User: What chemical problem does a nanobody face at this site on the DUF5615 domain-containing protein from Mesorhizobium?

Model: The site mixes oily, aromatic and charged side chains across helices, strands and loops. Covering oily surface is generally favorable, but buried polar groups need partners to replace the water they lose. All structures and binding changes here are computed predictions, not observations.

User: These are the sequences, numbered sequentially rather than by an antibody scheme.

Target: MAWVRLTNDPADVAEVAQDWARSAHSKFLVDENLGPEVARVLRDQGFNVRDVWQEGLDGKSDEAVFQHAWRTRRILLTHDTDFMDDRSFPEHSNAGVVVLPGGHGNDEALGKALAMLVSYMGRMPEIWRKSKIIITANGEMTIRCRQDDGRMGIQRYRVRQGVSEIWEDK

Starting nanobody: EVQLVESGGGLVQAGGSLGLSCSASGLTVRYATSGWYRQAPGKQREFVARIYPFGSKDYADTVKGRFTISRDNAKNTVYLQMNSLKPEDTAVYYCSSWVIFRREYWGQGTLVTVSS

Folding the sequences together gives this model.
Amino acid sequence: MAWVRLTNDPADVAEVAQDWARSAHSKFLVDENLGPEVARVLRDQGFNVRDVWQEGLDGKSDEAVFQHAWRTRRILLTHDTDFMDDRSFPEHSNAGVVVLPGGHGNDEALGKALAMLVSYMGRMPEIWRKSKIIITANGEMTIRCRQDDGRMGIQRYRVRQGVSEIWEDK
Amino acid sequence: EVQLVESGGGLVQAGGSLGLSCSASGLTVRYATSGWYRQAPGKQREFVARIYPFGSKDYADTVKGRFTISRDNAKNTVYLQMNSLKPEDTAVYYCSSWVIFRREYWGQGTLVTVSS
């Protein structure tokens, strides 16, 4: 098994940008445990972003926030790893959950994680439904999602010096 | 070099069935979002079916219940099983595959003709 470079062809960069522009945009719900800058950064990039205060969810349980994300078809962004628990936050009502590194304003790690979020998950929102995702401070993304055959599937991506790679488990 | 090669097209009577295959090289379908599209003469290309990396699937309303998309990761091949075919299903069928950070690739198409 090894990290495999996703592209080595400069022509792919131009075509990826065109495919991106044509694709449907993901929508996000930002949990209260992320700083207010997360929603602002995503909104400034043109995304449809709501936070828990805008949705009337301040003071509500994590389960209420999770269910609201499902109902509104928004990927839930949070710092709280409790959302990774399938018993409390079940697959059948999971619109997509992303756990980000802690986000207190000046954090370079959060900035990198947001860039990765946008690059990987900003488009084609249906890919991310029922997925639970961790983006780490060091630029790794782990995507967990149940497969058709009932087994839990895992995909791992990373960015190293601007190069995107996938972990292939042949 | 990525290539997608469709096969399985042909002439079939209304009510019949036909299976299409899309063999991929240079791209691993396990990690891809793959799909089938079709274009009838004088019409725009339309979405038919899509399969996502973790195996979930989408269908156009016009084919739902009649068509099934699937894939075989070991053979690196995507399939479209078409049942209860209608003359309105007559079109060139294209397969596409996309992996994150790569461009979307398209096959050359395979003609399906459904006669009355």

Each mutant is built on, and compared with, the best design so far, the incumbent. In which direction does R30N/K57P push binding?

Model: Downward, by prediction. The binder's R30 in CDR1 only grazes target Q155 and D169, and K57 in CDR2 grazes target D148. The mutant cannot be placed reliably, so its contacts are unknown. Losing positive charge near those aspartates might matter, as might proline's rigidity, but the two mutations cannot be separated.

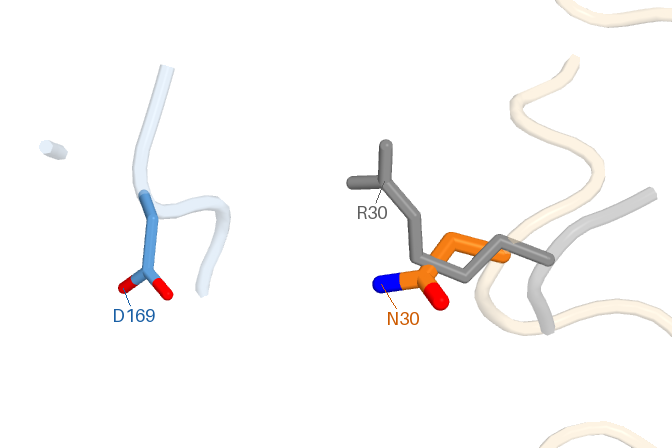
R30N near target D169, with the old side chain gray, the new one orange and target residues blue. Throughout, dashed lines are the polar contacts of just the one model drawn; some don't hold up in repeat predictions, and the text doesn't count them.

User: Does S56P/I100N undermine what the incumbent does well?

Model: Yes, severely, in the prediction. The binder's I100 in CDR3 rests against target Y120 and Y157, while S56 in CDR2 skims target D148. The mutant's placement is uncertain. Asparagine seems a poor substitute for an oily group against aromatic rings, though the proline may also be responsible.

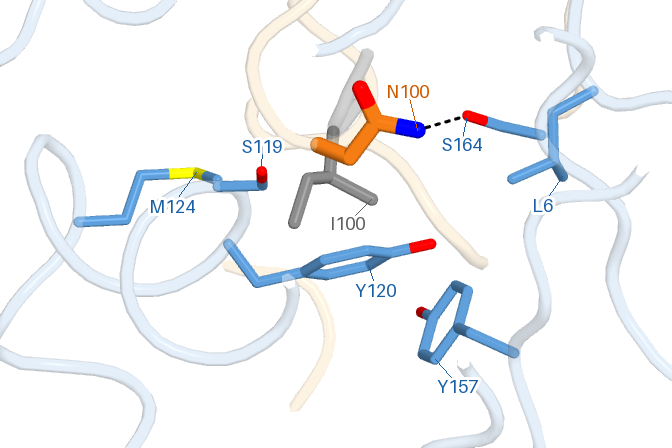
I100N with target L6, S119, Y120, M124, Y157 and S164.

User: I'm curious whether P53D leaves the target bound more firmly.

Model: No, about as firmly in the model, so P53 stays. This CDR2 proline hardly reaches target Q155, whereas aspartate hydrogen-bonds to target Y157. Elsewhere, binder I100 gains a backbone hydrogen bond to target S164, but binder F54 loses its own to target D148. Gains and losses plausibly cancel.

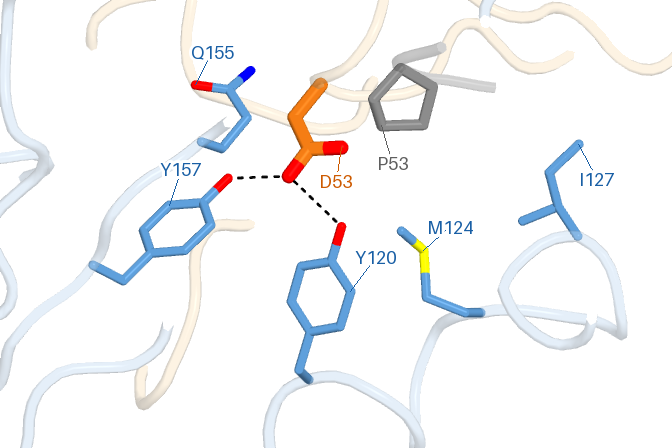
P53D with target Y120, M124, I127, Q155 and Y157.

User: Quick question: does G55L make the binder bind better?

Model: No, it is predicted to bind worse. The binder's G55 in CDR2 lies just within reach of target D148, and the leucine mutant has no dependable pose. Glycine permits backbone angles that other residues resist, which this loop may need.

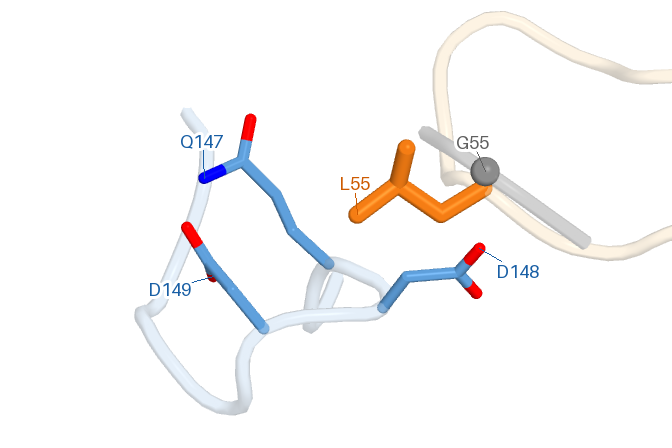
G55L laid onto the earlier design's pose, with target Q147, D148 and D149.

User: Is Y31E/Y52R bad news for binding?

Model: Yes, predicted binding suffers. The binder's Y31 in CDR1 leans on target I166 and E168, and Y52 in CDR2 on target I127. The mutant's pose is unresolved. Glutamate could repel E168, and arginine brings charge to an oily spot, but neither mutation is isolated.

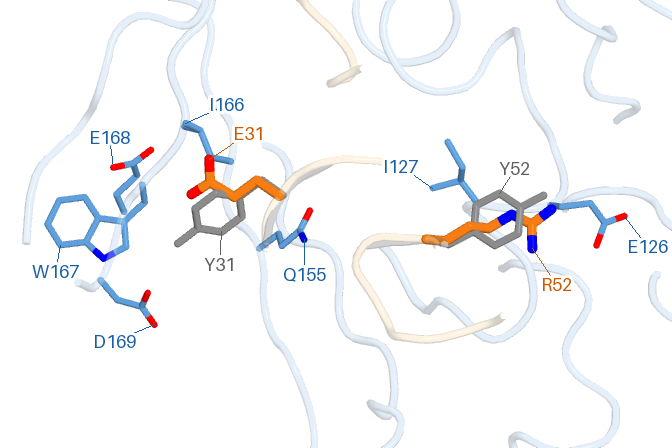
Y31E/Y52R laid onto the earlier design's pose, with target E126, I127, Q155, I166, E168 and D169.

User: Can F54I be regarded as beneficial for engaging the target?

Model: No, it is predicted to be highly detrimental. The binder's F54 in CDR2 nestles among target I143, C145, Q147, G153 and Q155, its backbone bonded to that of D148. With isoleucine, no trustworthy pose emerges. Being hydrophobic is apparently not enough: a shorter, branched side chain probably cannot fill the space of a flat ring.

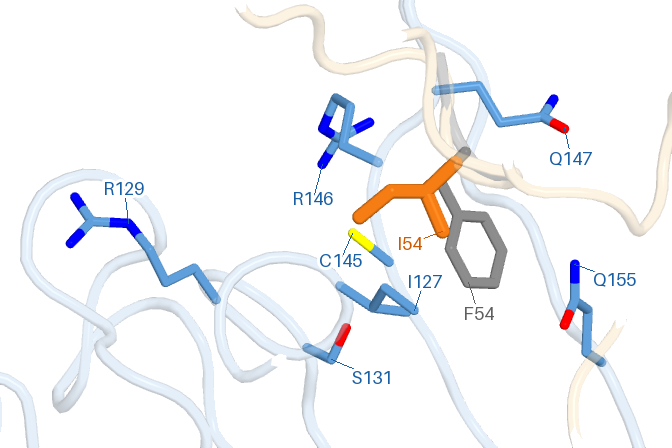
F54I laid onto the earlier design's pose, with target I127, C145, R146, Q147 and Q155.

User: Which way does P53N/Y105H push binding?

Model: Upward, by prediction, making this the incumbent. Asparagine hydrogen-bonds to target Q155, which proline only brushed. In CDR3, position 105 trades a faint touch on target D12 for one on D9, and binder G26 gains a backbone hydrogen bond to target T7. Unlike aspartate, asparagine's side chain can both donate and accept hydrogen bonds, which may suit position 53, though histidine could share the credit.

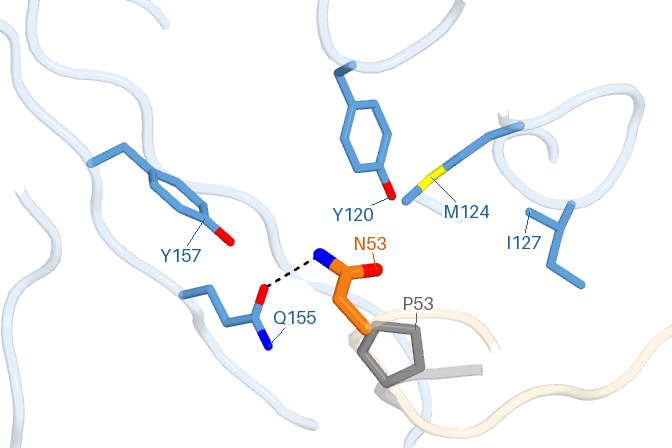
P53N with target Y120, M124, I127, Q155 and Y157.

User: Does Y52T undermine the incumbent's strengths?

Model: No, it builds on them: predicted binding improves, and T52 is carried forward. Tyrosine contacts target M124 and I127, while threonine keeps only I127. However, binder R50 now reaches I127, N53 hydrogen-bonds to target Y157, and W98 meets target W128, although F101 leaves target S164. The smaller side chain seems to let its neighbors settle closer.

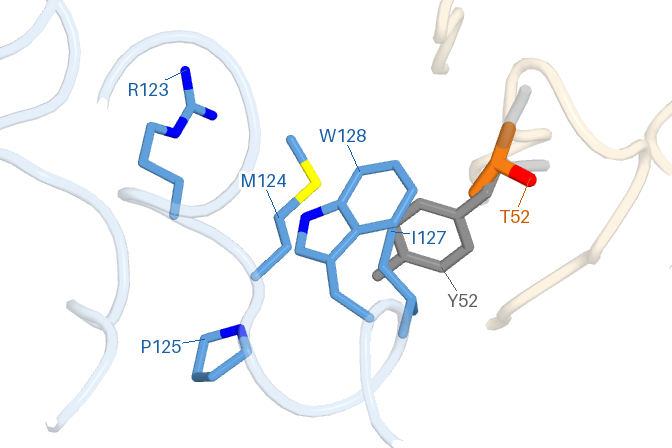
Y52T with target R123, M124, P125, I127 and W128.

User: Does Y31R leave the target held more firmly?

Model: No, far less firmly in the model. The binder's Y31 covers target L6, I166 and E168 and hydrogen-bonds to E168. Arginine forms a salt bridge with E168 but gives up that packing. Despite gains at binder F101 and R103, N53 loses its backbone hydrogen bond to target Q155, and W98 loses target W20. The charge pair apparently cannot replace the ring.

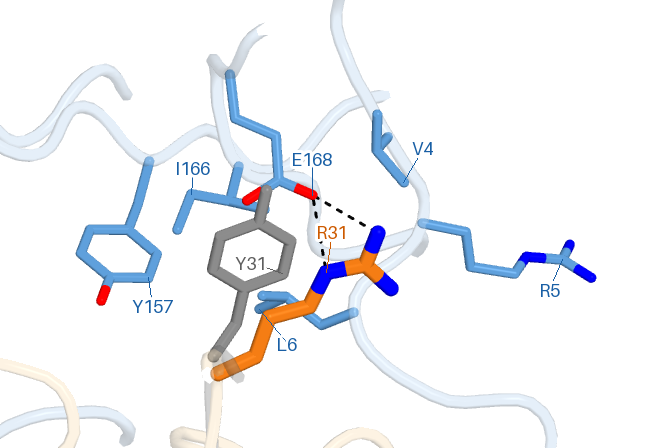
Y31R with target V4, R5, L6, Y157, I166 and E168.

User: Does E104P make it bind better?

Model: No, predicted binding is worse. The binder's E104 in CDR3 forms a salt bridge with target R123, and proline exchanges that for contact with target W20. The lost charge pair is a likely cost, and proline may also constrain the loop.

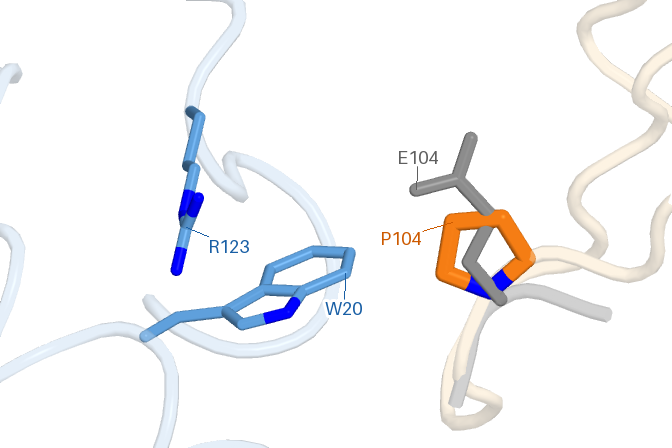
E104P with target W20 and R123.

User: Is I100F bad news?

Model: Yes, modelled binding drops. Isoleucine contacts target Y120, M141 and Y157. Phenylalanine keeps these, adding M116 and a backbone hydrogen bond to S164, but binder W98 parts from target W20. The larger ring may displace the rest of CDR3, so more contacts need not mean a better fit.

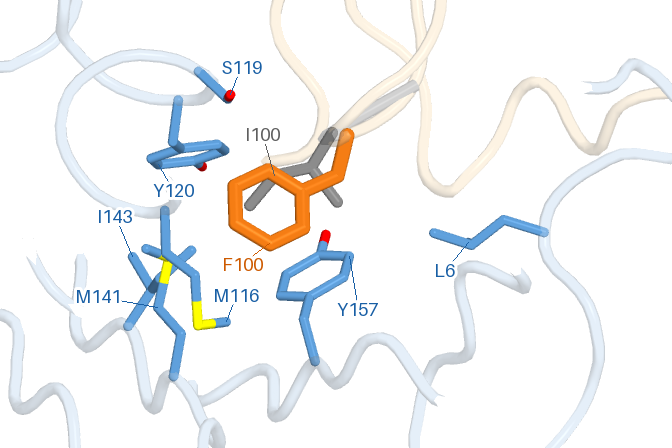
I100F with target L6, M116, S119, Y120, M141, I143 and Y157.

User: Can S56Y be considered beneficial?

Model: No, the prediction is strongly detrimental. Serine skims target D148, tyrosine skims target E126, and binder W98 loses target W128. These small changes do not explain so large a drop. The position's sensitivity does caution against blaming I100N alone for the S56P/I100N result.

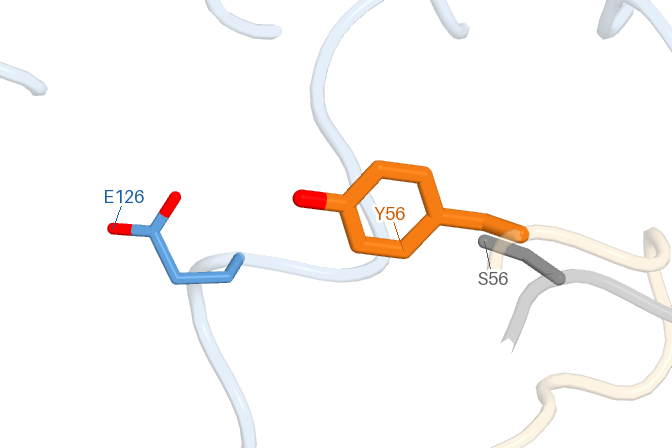
S56Y with target E126.

User: In which direction does R102G push binding?

Model: Sharply upward, by prediction, and it becomes the incumbent. The binder's R102 in CDR3 lies against target T7, D9 and A11, whereas glycine only brushes V16, W20 and S164. The gains are elsewhere: binder T28 meets target L6, I100 makes a backbone hydrogen bond to S164, and R103 bonds to the backbone of target P10, though G26 loses its bond to T7. Less bulk and more flexibility plausibly let the loop seat better.

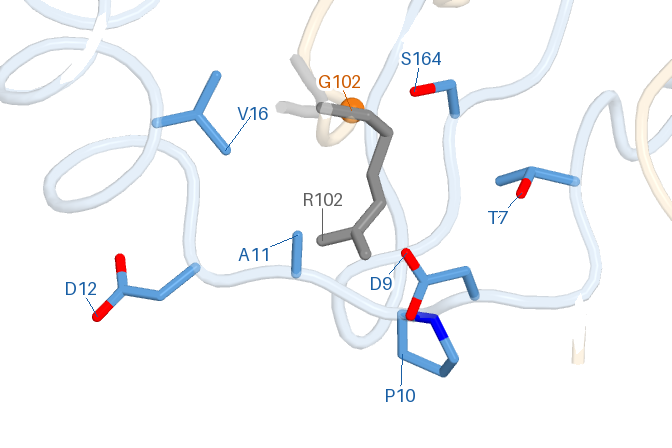
R102G with target T7, D9, P10, A11, D12, V16 and S164.

User: Does D58Y undermine the incumbent?

Model: No, it keeps pace in the prediction, and D58 stays. Tyrosine at this CDR2 position rests on target I127, which aspartate scarcely reaches. Binder T52 already contacts I127, so further cover may add little.

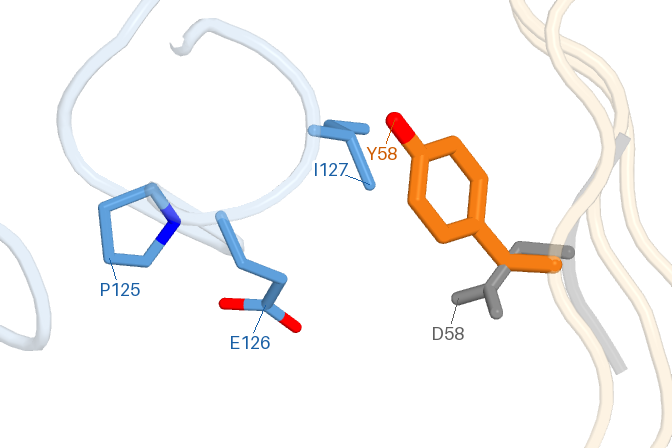
D58Y with target P125, E126 and I127.

User: I'm curious whether F54W/G55Y gives a firmer hold.

Model: No, the predicted hold is weaker. Tryptophan retains phenylalanine's contacts, adding target I154 and a hydrogen bond to target Y120. Tyrosine lies against target Q147, where glycine only grazed D148. The contacts do not explain the decline. Since G55L also fares worse, losing glycine is a suspect, and tryptophan's own effect remains unknown.

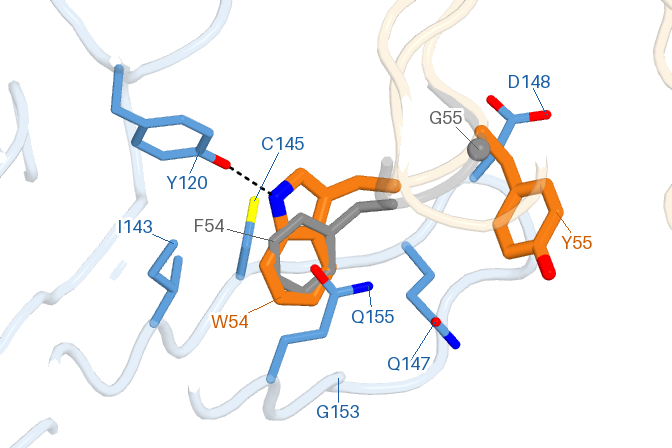
F54W/G55Y with target Y120, I143, C145, Q147, D148, G153 and Q155.

User: Does N53L/V99S make it bind better?

Model: No, it is predicted to bind far worse. In the incumbent, N53 hydrogen-bonds to target Y120, Q155 and Y157. Leucine, similar in size but nonpolar, makes only glancing contact. In CDR3, V99 touches target L6 and T7, while serine keeps only T7, and binder T28 also loses L6. Both the polar network and the oily contact could matter, in unknown shares.

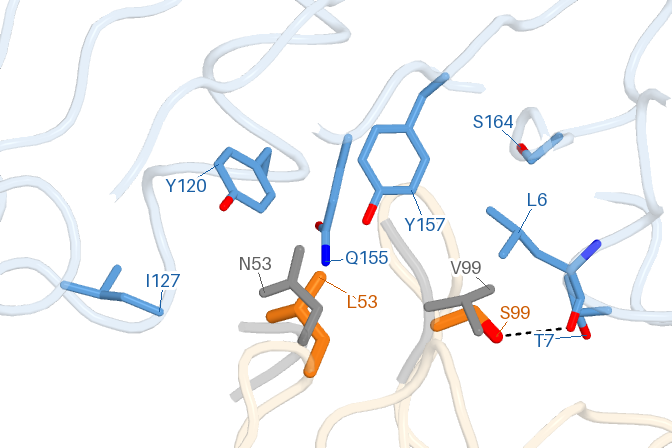
N53L/V99S with target L6, T7, Y120, I127, Q155, Y157 and S164.

User: Is G26Q bad news for binding?

Model: Yes, computed binding falls. Glutamine preserves this CDR1 residue's backbone hydrogen bond to target N8 and adds one to T7. But binder T28 loses its packing against target L6, and R103 loses target P10 and A11. The local gain seems to come at the expense of the wider fit.

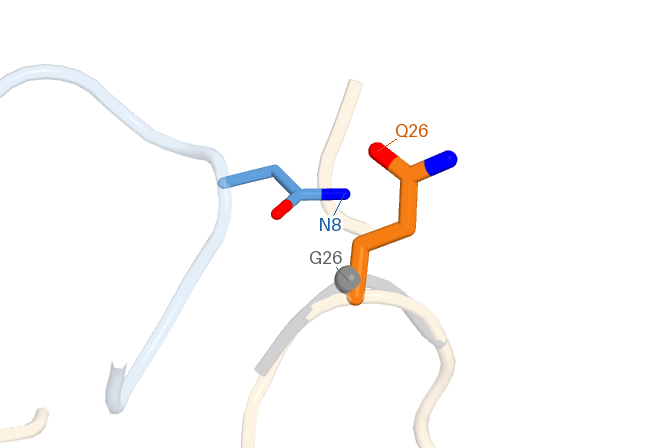
G26Q with target N8.

User: Which design comes out best overall?

Model: The one carrying Y52T/P53N/R102G/Y105H. It is predicted to bind far better than the start, with a confidently modelled interface.

Final nanobody: EVQLVESGGGLVQAGGSLGLSCSASGLTVRYATSGWYRQAPGKQREFVARITNFGSKDYADTVKGRFTISRDNAKNTVYLQMNSLKPEDTAVYYCSSWVIFGREHWGQGTLVTVSS

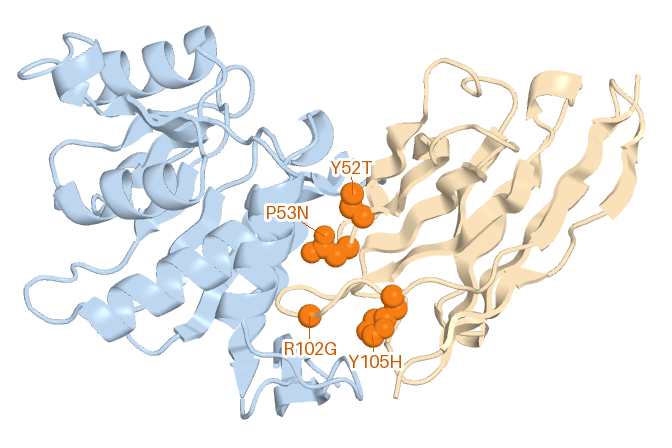
The final complex, with the target pale blue, the binder pale orange and side chains that differ from the start as orange spheres.

User: What does this target want from a binder?

Model: The predictions favor well-fitted hydrophobic side chains with precisely placed polar partners. In CDR1, that means Y31 covering target L6, I166 and E168, with G26 and T28 bonding to the target's backbone. In CDR2, they favor a small T52 against target I127, an amide at 53 for target Y120, Q155 and Y157, and F54's ring against target I143 and C145.

In CDR3, W98 meets target W20, Y120 and W128, V99 touches L6, and a medium-sized, oily I100 fits against Y120, M141 and Y157. Binder F101 spans target V13, M116 and V159, among others, though neither it nor W98 is tested by mutation. Glycine is favored at 102, followed by salt bridges from binder R103 to target D9 and from binder E104 to target R123.

The predictions argue against replacing glycine at 26 or 55, enlarging 56 or 100, or giving up the ring at 31 or 54 or the acid at 104. They also discourage judging a mutation by its own contacts, because making room for neighbors appears to matter more here than adding bulk.